The surface this antibody covers is mostly helical. One patch is the end of a helix and the acidic loop that follows it, another is a helix carrying several glutamates, and the third is a long helix near the end of the chain, with both greasy and polar side chains. The target is a TfoX family protein from Sphingobacteriaceae, possibly a single domain of it. The binder is an antibody Fv, and residues are numbered sequentially along each chain.

All structures and binding outcomes here are computer estimates drawn from predicted interfaces; none has been measured.

Target sequence: MKRMYDLQMADRIRELLVDHEDVIEKMMFNGLCFMVDDKMLICVTNDDLLCRIGEASAAEELGKGTCRQMIMRGRASKHFVYVPIEAAAHEKDLKYWVGLCLNFNPQAESSKRNK

Starting design: VH: EVQLVESGGGLIQPGGSLRLSCVVSGFKLRKYVMSWIRQAPGKGLEWVSVIITKAIIDYADSVKGRFTISRDSSQNTLYLQMNSLRAEDTAVYYCAREQNKLDAWGQGTLVTVSS VL: DIQMTQSPSPLSASVGDRVTITCQASQDIVFRLNWYQQKPGKAPKLLIHDASKLQAGVPSRFSGSGSGTDFTFTISSLQPEDIATYYCQQSRNYPRTFGGGTKVEIK

Here is the predicted structure of the unmutated complex.
Amino acid sequence: MKRMYDLQMADRIRELLVDHEDVIEKMMFNGLCFMVDDKMLICVTNDDLLCRIGEASAAEELGKGTCRQMIMRGRASKHFVYVPIEAAAHEKDLKYWVGLCLNFNPQAESSKRNK
Amino acid sequence: EVQLVESGGGLIQPGGSLRLSCVVSGFKLRKYVMSWIRQAPGKGLEWVSVIITKAIIDYADSVKGRFTISRDSSQNTLYLQMNSLRAEDTAVYYCAREQNKLDAWGQGTLVTVSS
Amino acid sequence: DIQMTQSPSPLSASVGDRVTITCQASQDIVFRLNWYQQKPGKAPKLLIHDASKLQAGVPSRFSGSGSGTDFTFTISSLQPEDIATYYCQQSRNYPRTFGGGTKVEIK
Repeated sequence: MKRMYDLQMADRIRELLVDHEDVIEKMMFNGLCFMVDDKMLICVTNDDLLCRIGEASAAEELGKGTCRQMIMRGRASKHFVYVPIEAAAHEKDLKYWVGLCLNFNPQAESSKRNK
Repeated sequence: EVQLVESGGGLIQPGGSLRLSCVVSGFKLRKYVMSWIRQAPGKGLEWVSVIITKAIIDYADSVKGRFTISRDSSQNTLYLQMNSLRAEDTAVYYCAREQNKLDAWGQGTLVTVSS
Repeated sequence: DIQMTQSPSPLSASVGDRVTITCQASQDIVFRLNWYQQKPGKAPKLLIHDASKLQAGVPSRFSGSGSGTDFTFTISSLQPEDIATYYCQQSRNYPRTFGGGTKVEIK
């Protein structure tokens, strides 16, 4: 059976977010998305992390060539990057990406309200 | 409104210990990255420590192994445990809320380390 | 660590003057640069984030520009209440690092 996302990476992210009271997990972007304060924080697919890190951080990380720009509806997203799962294999690297996401999250806009 | 109030500063001998507290109101502490910044008398600003989650913490090299950042989200309180204090730790200590910028600061609490 | 070099320090100017403070990063920080104002005995106050974005409630005489390694902070017409020390700070990496500060005084 083919998994929809990397289960071990999802568990690692859960451990890093253990003291956040308002984390909701939703299936989105062909993976498992961690929602903090009703905003996408980070999504895990089989191959990548989709990281919402904001414009300044995204521009810097894209310039390094270790991640890819997110294209949505034919337009580049300024706040998001795709990071290969293997680039976060070490705990220090995953902490780096989750840290960038959490630093941006309070500024992020809630994009959807479905009730 | 957003407020941060530090306490716990005072006069201490070298080698002693102090615990600083920062009580926040107007926001939930857990939803933000939180930092301690210090300023020696007549000097500039120096970052001391950050807590992103209890699993994602970092320290300035000058305080690693001596200082411990923590938080109690149920009490909306950030802490800085300072052990093995040295004269060069003498400073006003500020807590600050972070989202890629230090957008809210406390009034500071003075720590004086002197024989 | 990313070093931030700030100049001039100190700076004397007259009320109404255009004041310019520069900040140079030891490596490329894109536009991840903030500016703070600190008055004597007070905590720093964030004025500008991401090089050029003005915080709400901050007077429009304050502005910032730059990217990469070279950044500029400007007060278009210095007012008496602008007497303070100004700091730049990079938000690319931890440790967060600050410039040495520019104390702005009235002649």

In the starting model, the heavy chain reaches Leu16 to Glu21 of the target, including the acidic loop, and much of the helix from Lys95 to Gln107. The light chain lies over the helix holding Glu55, Ala56, Ser57 and Glu60, and also reaches Asn103. This is the first working design. Each variant below is compared with the working design of its moment.

**Light-chain R96Y**

Q: Light-chain Arg96 sits in CDR-L3, at the margin of contact with target Asn103. The swap replaces its positive charge with an aromatic ring. Is R96Y an upgrade?

A: No, a large downgrade is predicted, and the working design stays. The model no longer settles on a reliable placement for Tyr96, so there are no new contacts to read. Arg96 touches so little that its contacts don't explain the size of the drop.

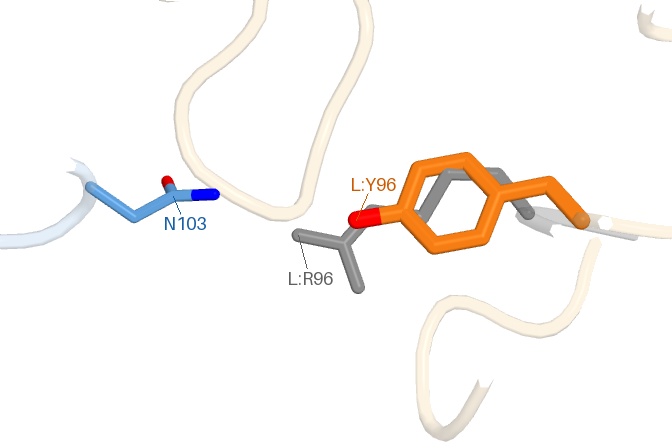
Light-chain R96Y near target Asn103, with the old side chain in gray, the new one in orange and the target's residues in blue. Each close-up shows one of several predicted models, with close polar atoms joined by dashes; the text follows the consensus of the predictions, so the two can differ.

**Heavy-chain T53I**

Q: Heavy-chain Thr53, in CDR-H2, uses its side chain to hydrogen-bond to the backbone of target Leu16, and it also rests against that residue. Does T53I reduce the binder's affinity for the target?

A: Yes, affinity is predicted to fall a long way, so Thr53 is kept. The variant's pose is too uncertain to show what Ile53 touches. A likely reason is that isoleucine's side chain cannot form hydrogen bonds, so the link to Leu16 cannot be replaced.

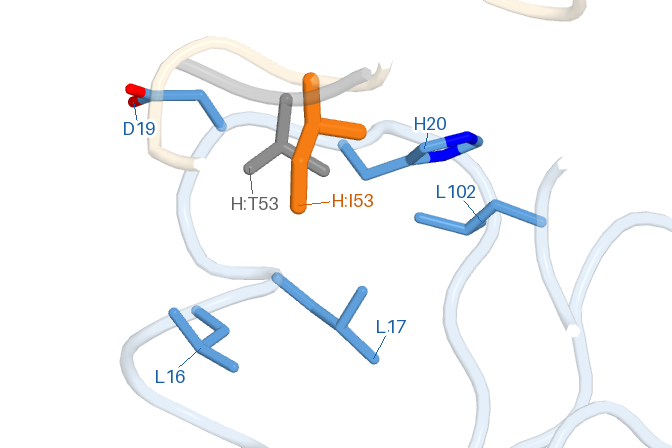
Heavy-chain T53I, drawn with target Leu16, Asp19, His20 and neighbouring residues.

**Heavy-chain Q99R**

Q: Heavy-chain Gln99, in CDR-H3, lies against target Pro106 and Gln107, and its own backbone hydrogen-bonds to Gln107. State how the Q99R substitution alters the interaction between the binder and the target.

A: The interaction is diminished, according to the prediction, and Gln99 remains. Arg99 keeps every contact listed for Gln99, and light-chain Arg32 even gains a salt bridge with target Glu60. The contacts therefore leave the loss unexplained.

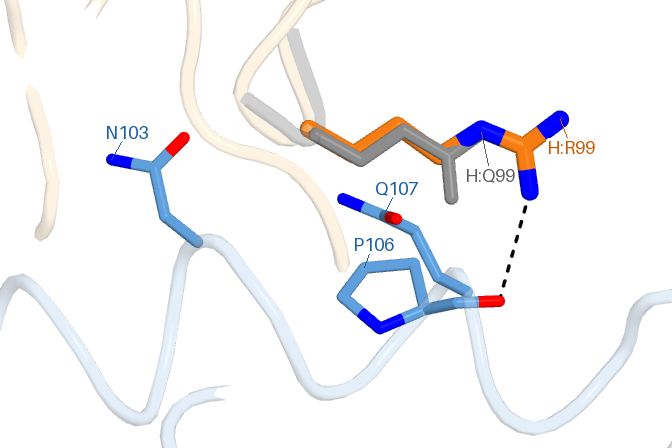
Heavy-chain Q99R beside target Asn103, Pro106 and Gln107.

**Light-chain R92D/R96Y**

Q: Light-chain Arg92, in CDR-L3, packs against target Glu60 and forms a salt bridge with it, though it also sits near the like-charged Lys64. Arg96 is again at the edge of Asn103. What is the expected affinity change for the R92D/R96Y variant?

A: A large decrease, so neither swap is carried forward. The modelled complex is again too unsure for contacts to be read. Asp92 would put a negative charge where Arg92 met Glu60, which probably does not help. But R96Y alone was also predicted to be far worse, so the share due to R92D is unknown.

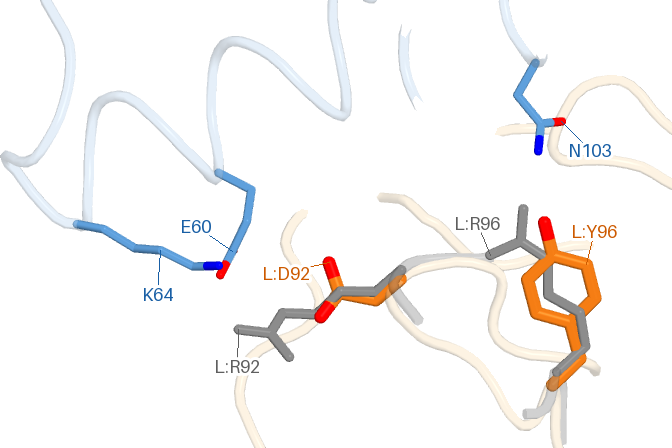
Light-chain R92D/R96Y laid onto the earlier design's pose, with target Glu60, Lys64 and Asn103.

**Heavy-chain K54M/I56S**

Q: Both residues are in CDR-H2. Heavy-chain Lys54 packs on target Val18 and Asp19, and its backbone hydrogen-bonds to Asp19. Heavy-chain Ile56 nestles among Leu16, Lys95 and Val98. Is K54M/I56S an upgrade?

A: No, the model expects a large downgrade, and both original residues stay. No dependable pose emerges for Met54 or Ser56. Serine is smaller and more polar than isoleucine, so it probably suits the greasy Leu16 and Val98 less well, but the pair cannot show which swap does the harm.

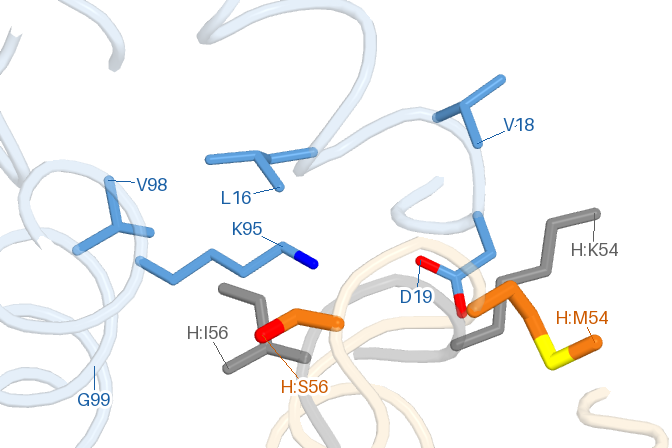
Heavy-chain K54M/I56S, with target Leu16, Val18, Asp19, Lys95 and nearby residues.

**Heavy-chain I52L**

Q: Heavy-chain Ile52, in CDR-H2, packs on target Gly99 and Leu102. Does I52L reduce the binder's affinity for the target?

A: No, predicted affinity holds about steady. With nothing gained, the working design keeps Ile52. Leu52 meets the same two residues, which fits a trade between two hydrophobic side chains of equal size.

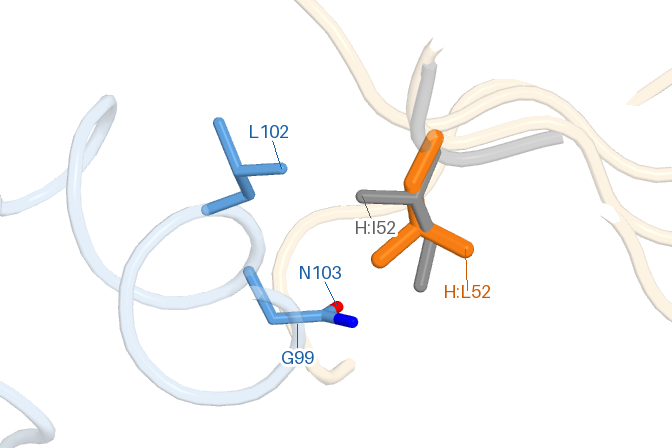
Heavy-chain I52L with target Gly99, Leu102 and Asn103.

**Heavy-chain Q99N with light-chain F31Y**

Q: Heavy-chain Gln99 still lies on target Pro106 and Gln107, with its backbone bonded to Gln107. Light-chain Phe31, in CDR-L1, packs on Glu55 and Ala56. State how the Q99N/F31Y substitution alters the interaction between the binder and the target.

A: The interaction is enhanced, by prediction, and this variant becomes the working design. Asn99 keeps Pro106 and the backbone hydrogen bond but no longer packs on Gln107. Tyr31 keeps only Ala56. Light-chain Arg32 gains a salt bridge with Glu60, but the same bridge appeared in the weaker Q99R variant, so it cannot be the whole story. The two swaps came together, and neither can be credited alone.

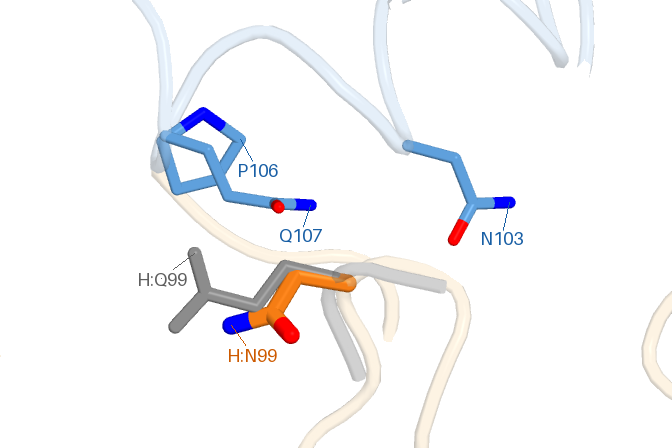
Heavy-chain Q99N with target Asn103, Pro106 and Gln107.

**Heavy-chain A55R**

Q: Heavy-chain Ala55, in CDR-H2, packs on target Leu16, while its backbone hydrogen-bonds to Lys95. What is the expected affinity change for the A55R variant?

A: An increase, and Arg55 joins the working design. It keeps both earlier contacts, extends to Glu15 and Val18, and forms a salt bridge with Glu15. That new pairing of opposite charges is the likeliest reason for the gain.

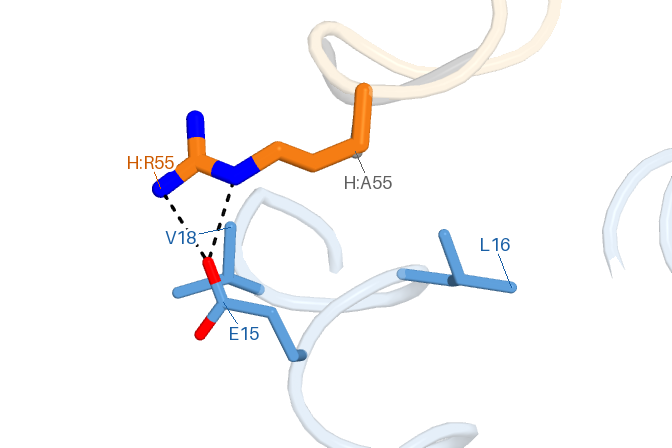
Heavy-chain A55R with target Glu15, Leu16 and Val18.

**Light-chain R32H**

Q: Light-chain Arg32, in CDR-L1, now packs on target Ala56 and Ser57, hydrogen-bonds to Ser57 and forms a salt bridge with Glu60. Is R32H an upgrade?

A: No, it is a predicted downgrade, and Arg32 stays. His32 still packs on Ala56 and Ser57, but a hydrogen bond to Glu60 takes the place of the salt bridge, and the bond to Ser57 is gone. Histidine is usually uncharged at neutral pH, so it probably answers Glu60 less strongly than arginine does.

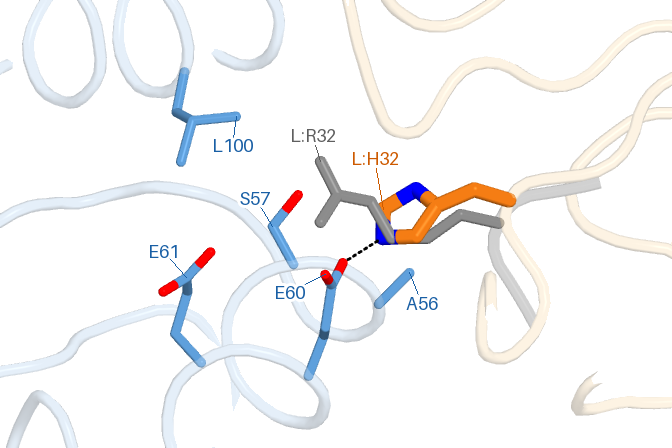
Light-chain R32H beside target Ala56, Ser57, Glu60 and Glu61.

**Light-chain Y94A**

Q: Light-chain Tyr94, in CDR-L3, hydrogen-bonds to target Asn103. Does Y94A reduce the binder's affinity for the target?

A: Yes, a large loss of affinity is predicted, and Tyr94 is retained. Ala94 has no lasting contact with the target. Heavy-chain Asn100 gains a hydrogen bond to Asn103 but stops packing there, and light-chain Val30 and Arg32 lose their packing on Glu60 and Ser57. Alanine's small side chain cannot supply the missing hydrogen bond, which probably accounts for part of the loss.

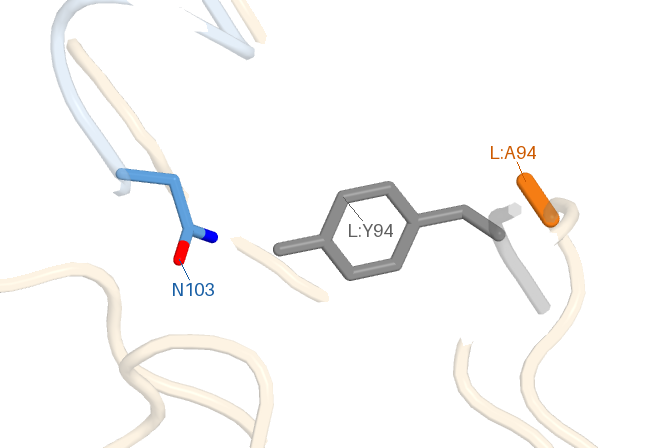
Light-chain Y94A with target Asn103.

**Light-chain R32F**

Q: Light-chain Arg32 has the same contacts as before: Ala56, Ser57 and the salt bridge with Glu60. State how the R32F substitution alters the interaction between the binder and the target.

A: The interaction is greatly diminished in the prediction, so the swap is dropped. Phe32 still packs on Ala56 and Ser57, but the hydrogen bond and the salt bridge both vanish. Phenylalanine has no charge to offer Glu60, which is the probable cause.

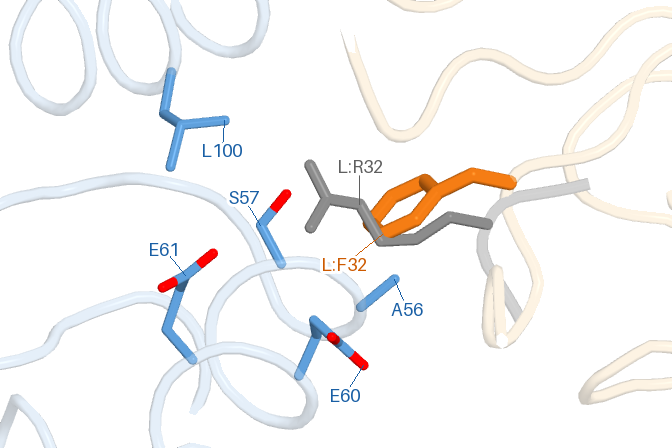
Light-chain R32F with target Ala56, Ser57, Glu60 and Glu61.

**Heavy-chain K54M/N99T**

Q: Heavy-chain Lys54 packs on target Val18 and Asp19 and makes a backbone hydrogen bond to Asp19. Heavy-chain Asn99 packs on Pro106, with its backbone bonded to Gln107. What is the expected affinity change for the K54M/N99T variant?

A: A large decrease, leaving the working design unchanged. Met54 holds on to Asp19, backbone bond included, but loses Val18. Thr99 has only marginal contact with Asn103 and Gln107, without the packing on Pro106 or the backbone bond. Light-chain Arg32 also stops packing on Ser57. More contact is lost around position 99, but the pair doesn't prove that N99T is to blame.

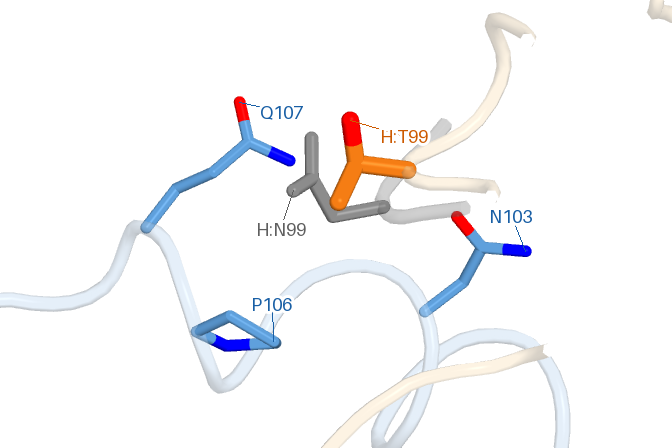
Heavy-chain N99T near target Asn103, Pro106 and Gln107.

**Light-chain V30G**

Q: Light-chain Val30, in CDR-L1, packs on target Glu60. The swap removes its whole side chain. Is V30G an upgrade?

A: Yes, a predicted upgrade, and Gly30 enters the working design. Gly30 itself has only slight contact with Glu60, but nearby Arg32 adds a salt bridge with Glu61. That extra charge pairing may explain the gain, since a greasy valine has little to offer a charged glutamate.

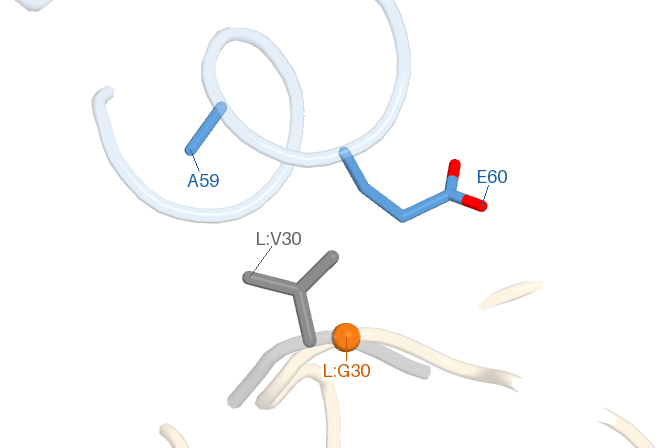
Light-chain V30G with target Ala59 and Glu60.

**Heavy-chain K101I**

Q: Heavy-chain Lys101, in CDR-H3, hydrogen-bonds to target Gln107. Does K101I reduce the binder's affinity for the target?

A: Yes, affinity is expected to decrease, and Lys101 stays. Ile101 has no stable contact with the target, although light-chain Arg92 gains a hydrogen bond to Tyr96. Isoleucine's side chain cannot hydrogen-bond to the polar Gln107, a plausible reason for the loss.

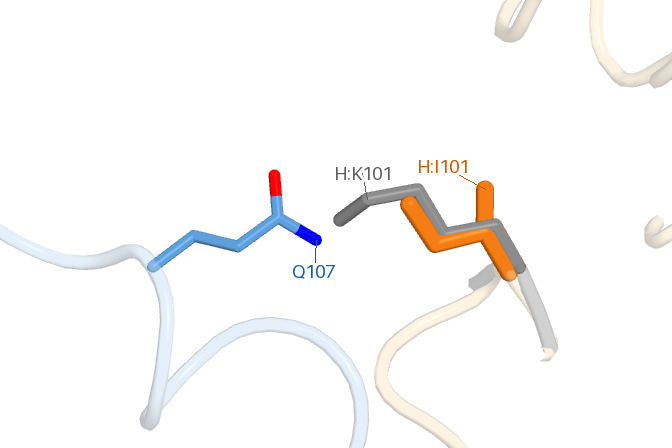
Heavy-chain K101I with target Gln107.

**Heavy-chain I56F with light-chain R32L**

Q: Heavy-chain Ile56 packs on target Leu16, Lys95 and Val98. Light-chain Arg32 packs on Ala56, Ser57 and Glu60, hydrogen-bonds to Ser57 and forms salt bridges with Glu60 and Glu61. State how the I56F/R32L substitution alters the interaction between the binder and the target.

A: The interaction is diminished, the model suggests, and neither swap is kept. Phe56 packs on Lys95 and Gly99 instead, and Leu32 keeps only Ala56 and Glu60. New contacts appear elsewhere: heavy-chain Arg30 with Asp22, light-chain Gly30 with Glu60, and light-chain Arg92 with Tyr96. Uncharged Leu32 gives up both salt bridges, a likely part of the loss, but the effect of I56F can't be separated.

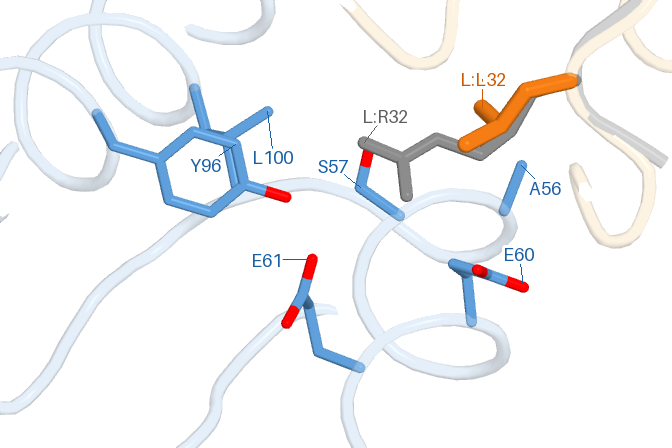
Light-chain R32L with target Ala56, Ser57, Glu60, Glu61 and nearby residues.

**Heavy-chain N100L**

Q: Heavy-chain Asn100, in CDR-H3, packs on target Asn103 and hydrogen-bonds to it through its backbone. What is the expected affinity change for the N100L variant?

A: None to speak of, so the working design keeps Asn100. Leu100 retains both contacts and adds packing on Phe104, while heavy-chain Glu98 begins to pack on Asn103. The bond that matters here comes from the backbone, which may be why the side chain can change freely.

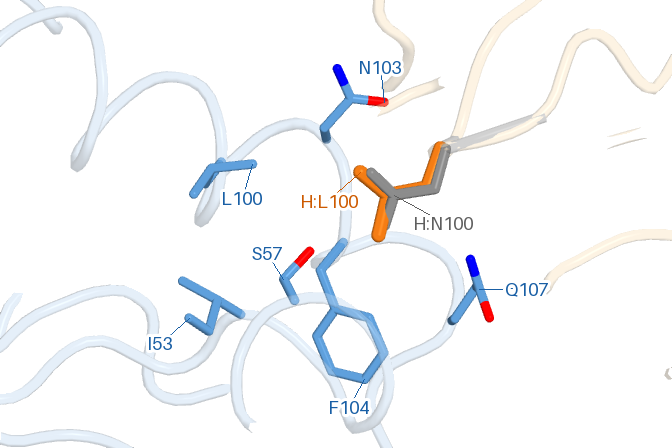
Heavy-chain N100L with target Asn103, Phe104, Gln107 and nearby residues.

**The design that remains**

The best design overall is the working design that V30G completed. It carries heavy-chain A55R and Q99N and light-chain V30G and F31Y, and is predicted to bind far better than the starting design.

Final design: VH: EVQLVESGGGLIQPGGSLRLSCVVSGFKLRKYVMSWIRQAPGKGLEWVSVIITKRIIDYADSVKGRFTISRDSSQNTLYLQMNSLRAEDTAVYYCARENNKLDAWGQGTLVTVSS VL: DIQMTQSPSPLSASVGDRVTITCQASQDIGYRLNWYQQKPGKAPKLLIHDASKLQAGVPSRFSGSGSGTDFTFTISSLQPEDIATYYCQQSRNYPRTFGGGTKVEIK

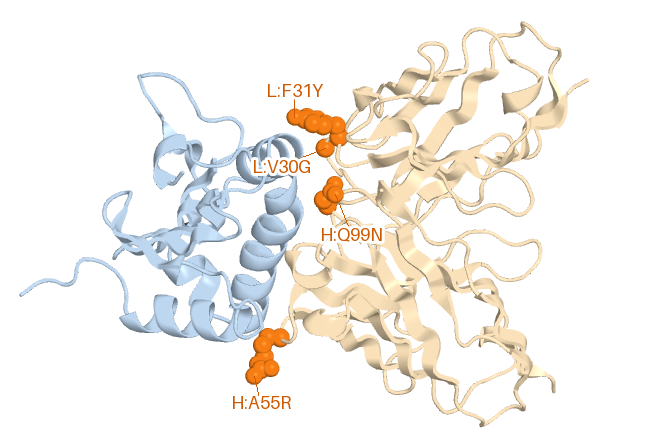
The whole final complex, with the target in pale blue, the binder in pale orange and the side chains that differ from the start as orange spheres.

**What this target wants from a binder**

The predictions favor positive charge facing the target's glutamates. Light-chain position 32 wants arginine, close to Glu60 and Glu61: histidine and phenylalanine each weaken the design alone, and leucine does so as part of a pair. Heavy-chain position 55 also favors arginine, which reaches Glu15.

Polar side chains matter where they hydrogen-bond to the target: heavy-chain Thr53 to Leu16, heavy-chain Lys101 to Gln107 and light-chain Tyr94 to Asn103. The swaps to avoid there are those tested, isoleucine at the first two and alanine at the third. Light-chain Arg96 is also best left alone, at least in place of tyrosine, though its contacts don't say why.

Some positions are more forgiving. Heavy-chain position 52 accepts isoleucine or leucine, and position 100 accepts asparagine or leucine. Light-chain position 30 does better with glycine than with valine.

Other lessons stay tentative. At heavy-chain position 99, arginine alone is worse than glutamine, while asparagine and threonine were tried only in pairs, one better and one far worse. Light-chain F31Y, light-chain R92D and the swaps at heavy-chain positions 54 and 56 also came only in company, so their separate effects remain open.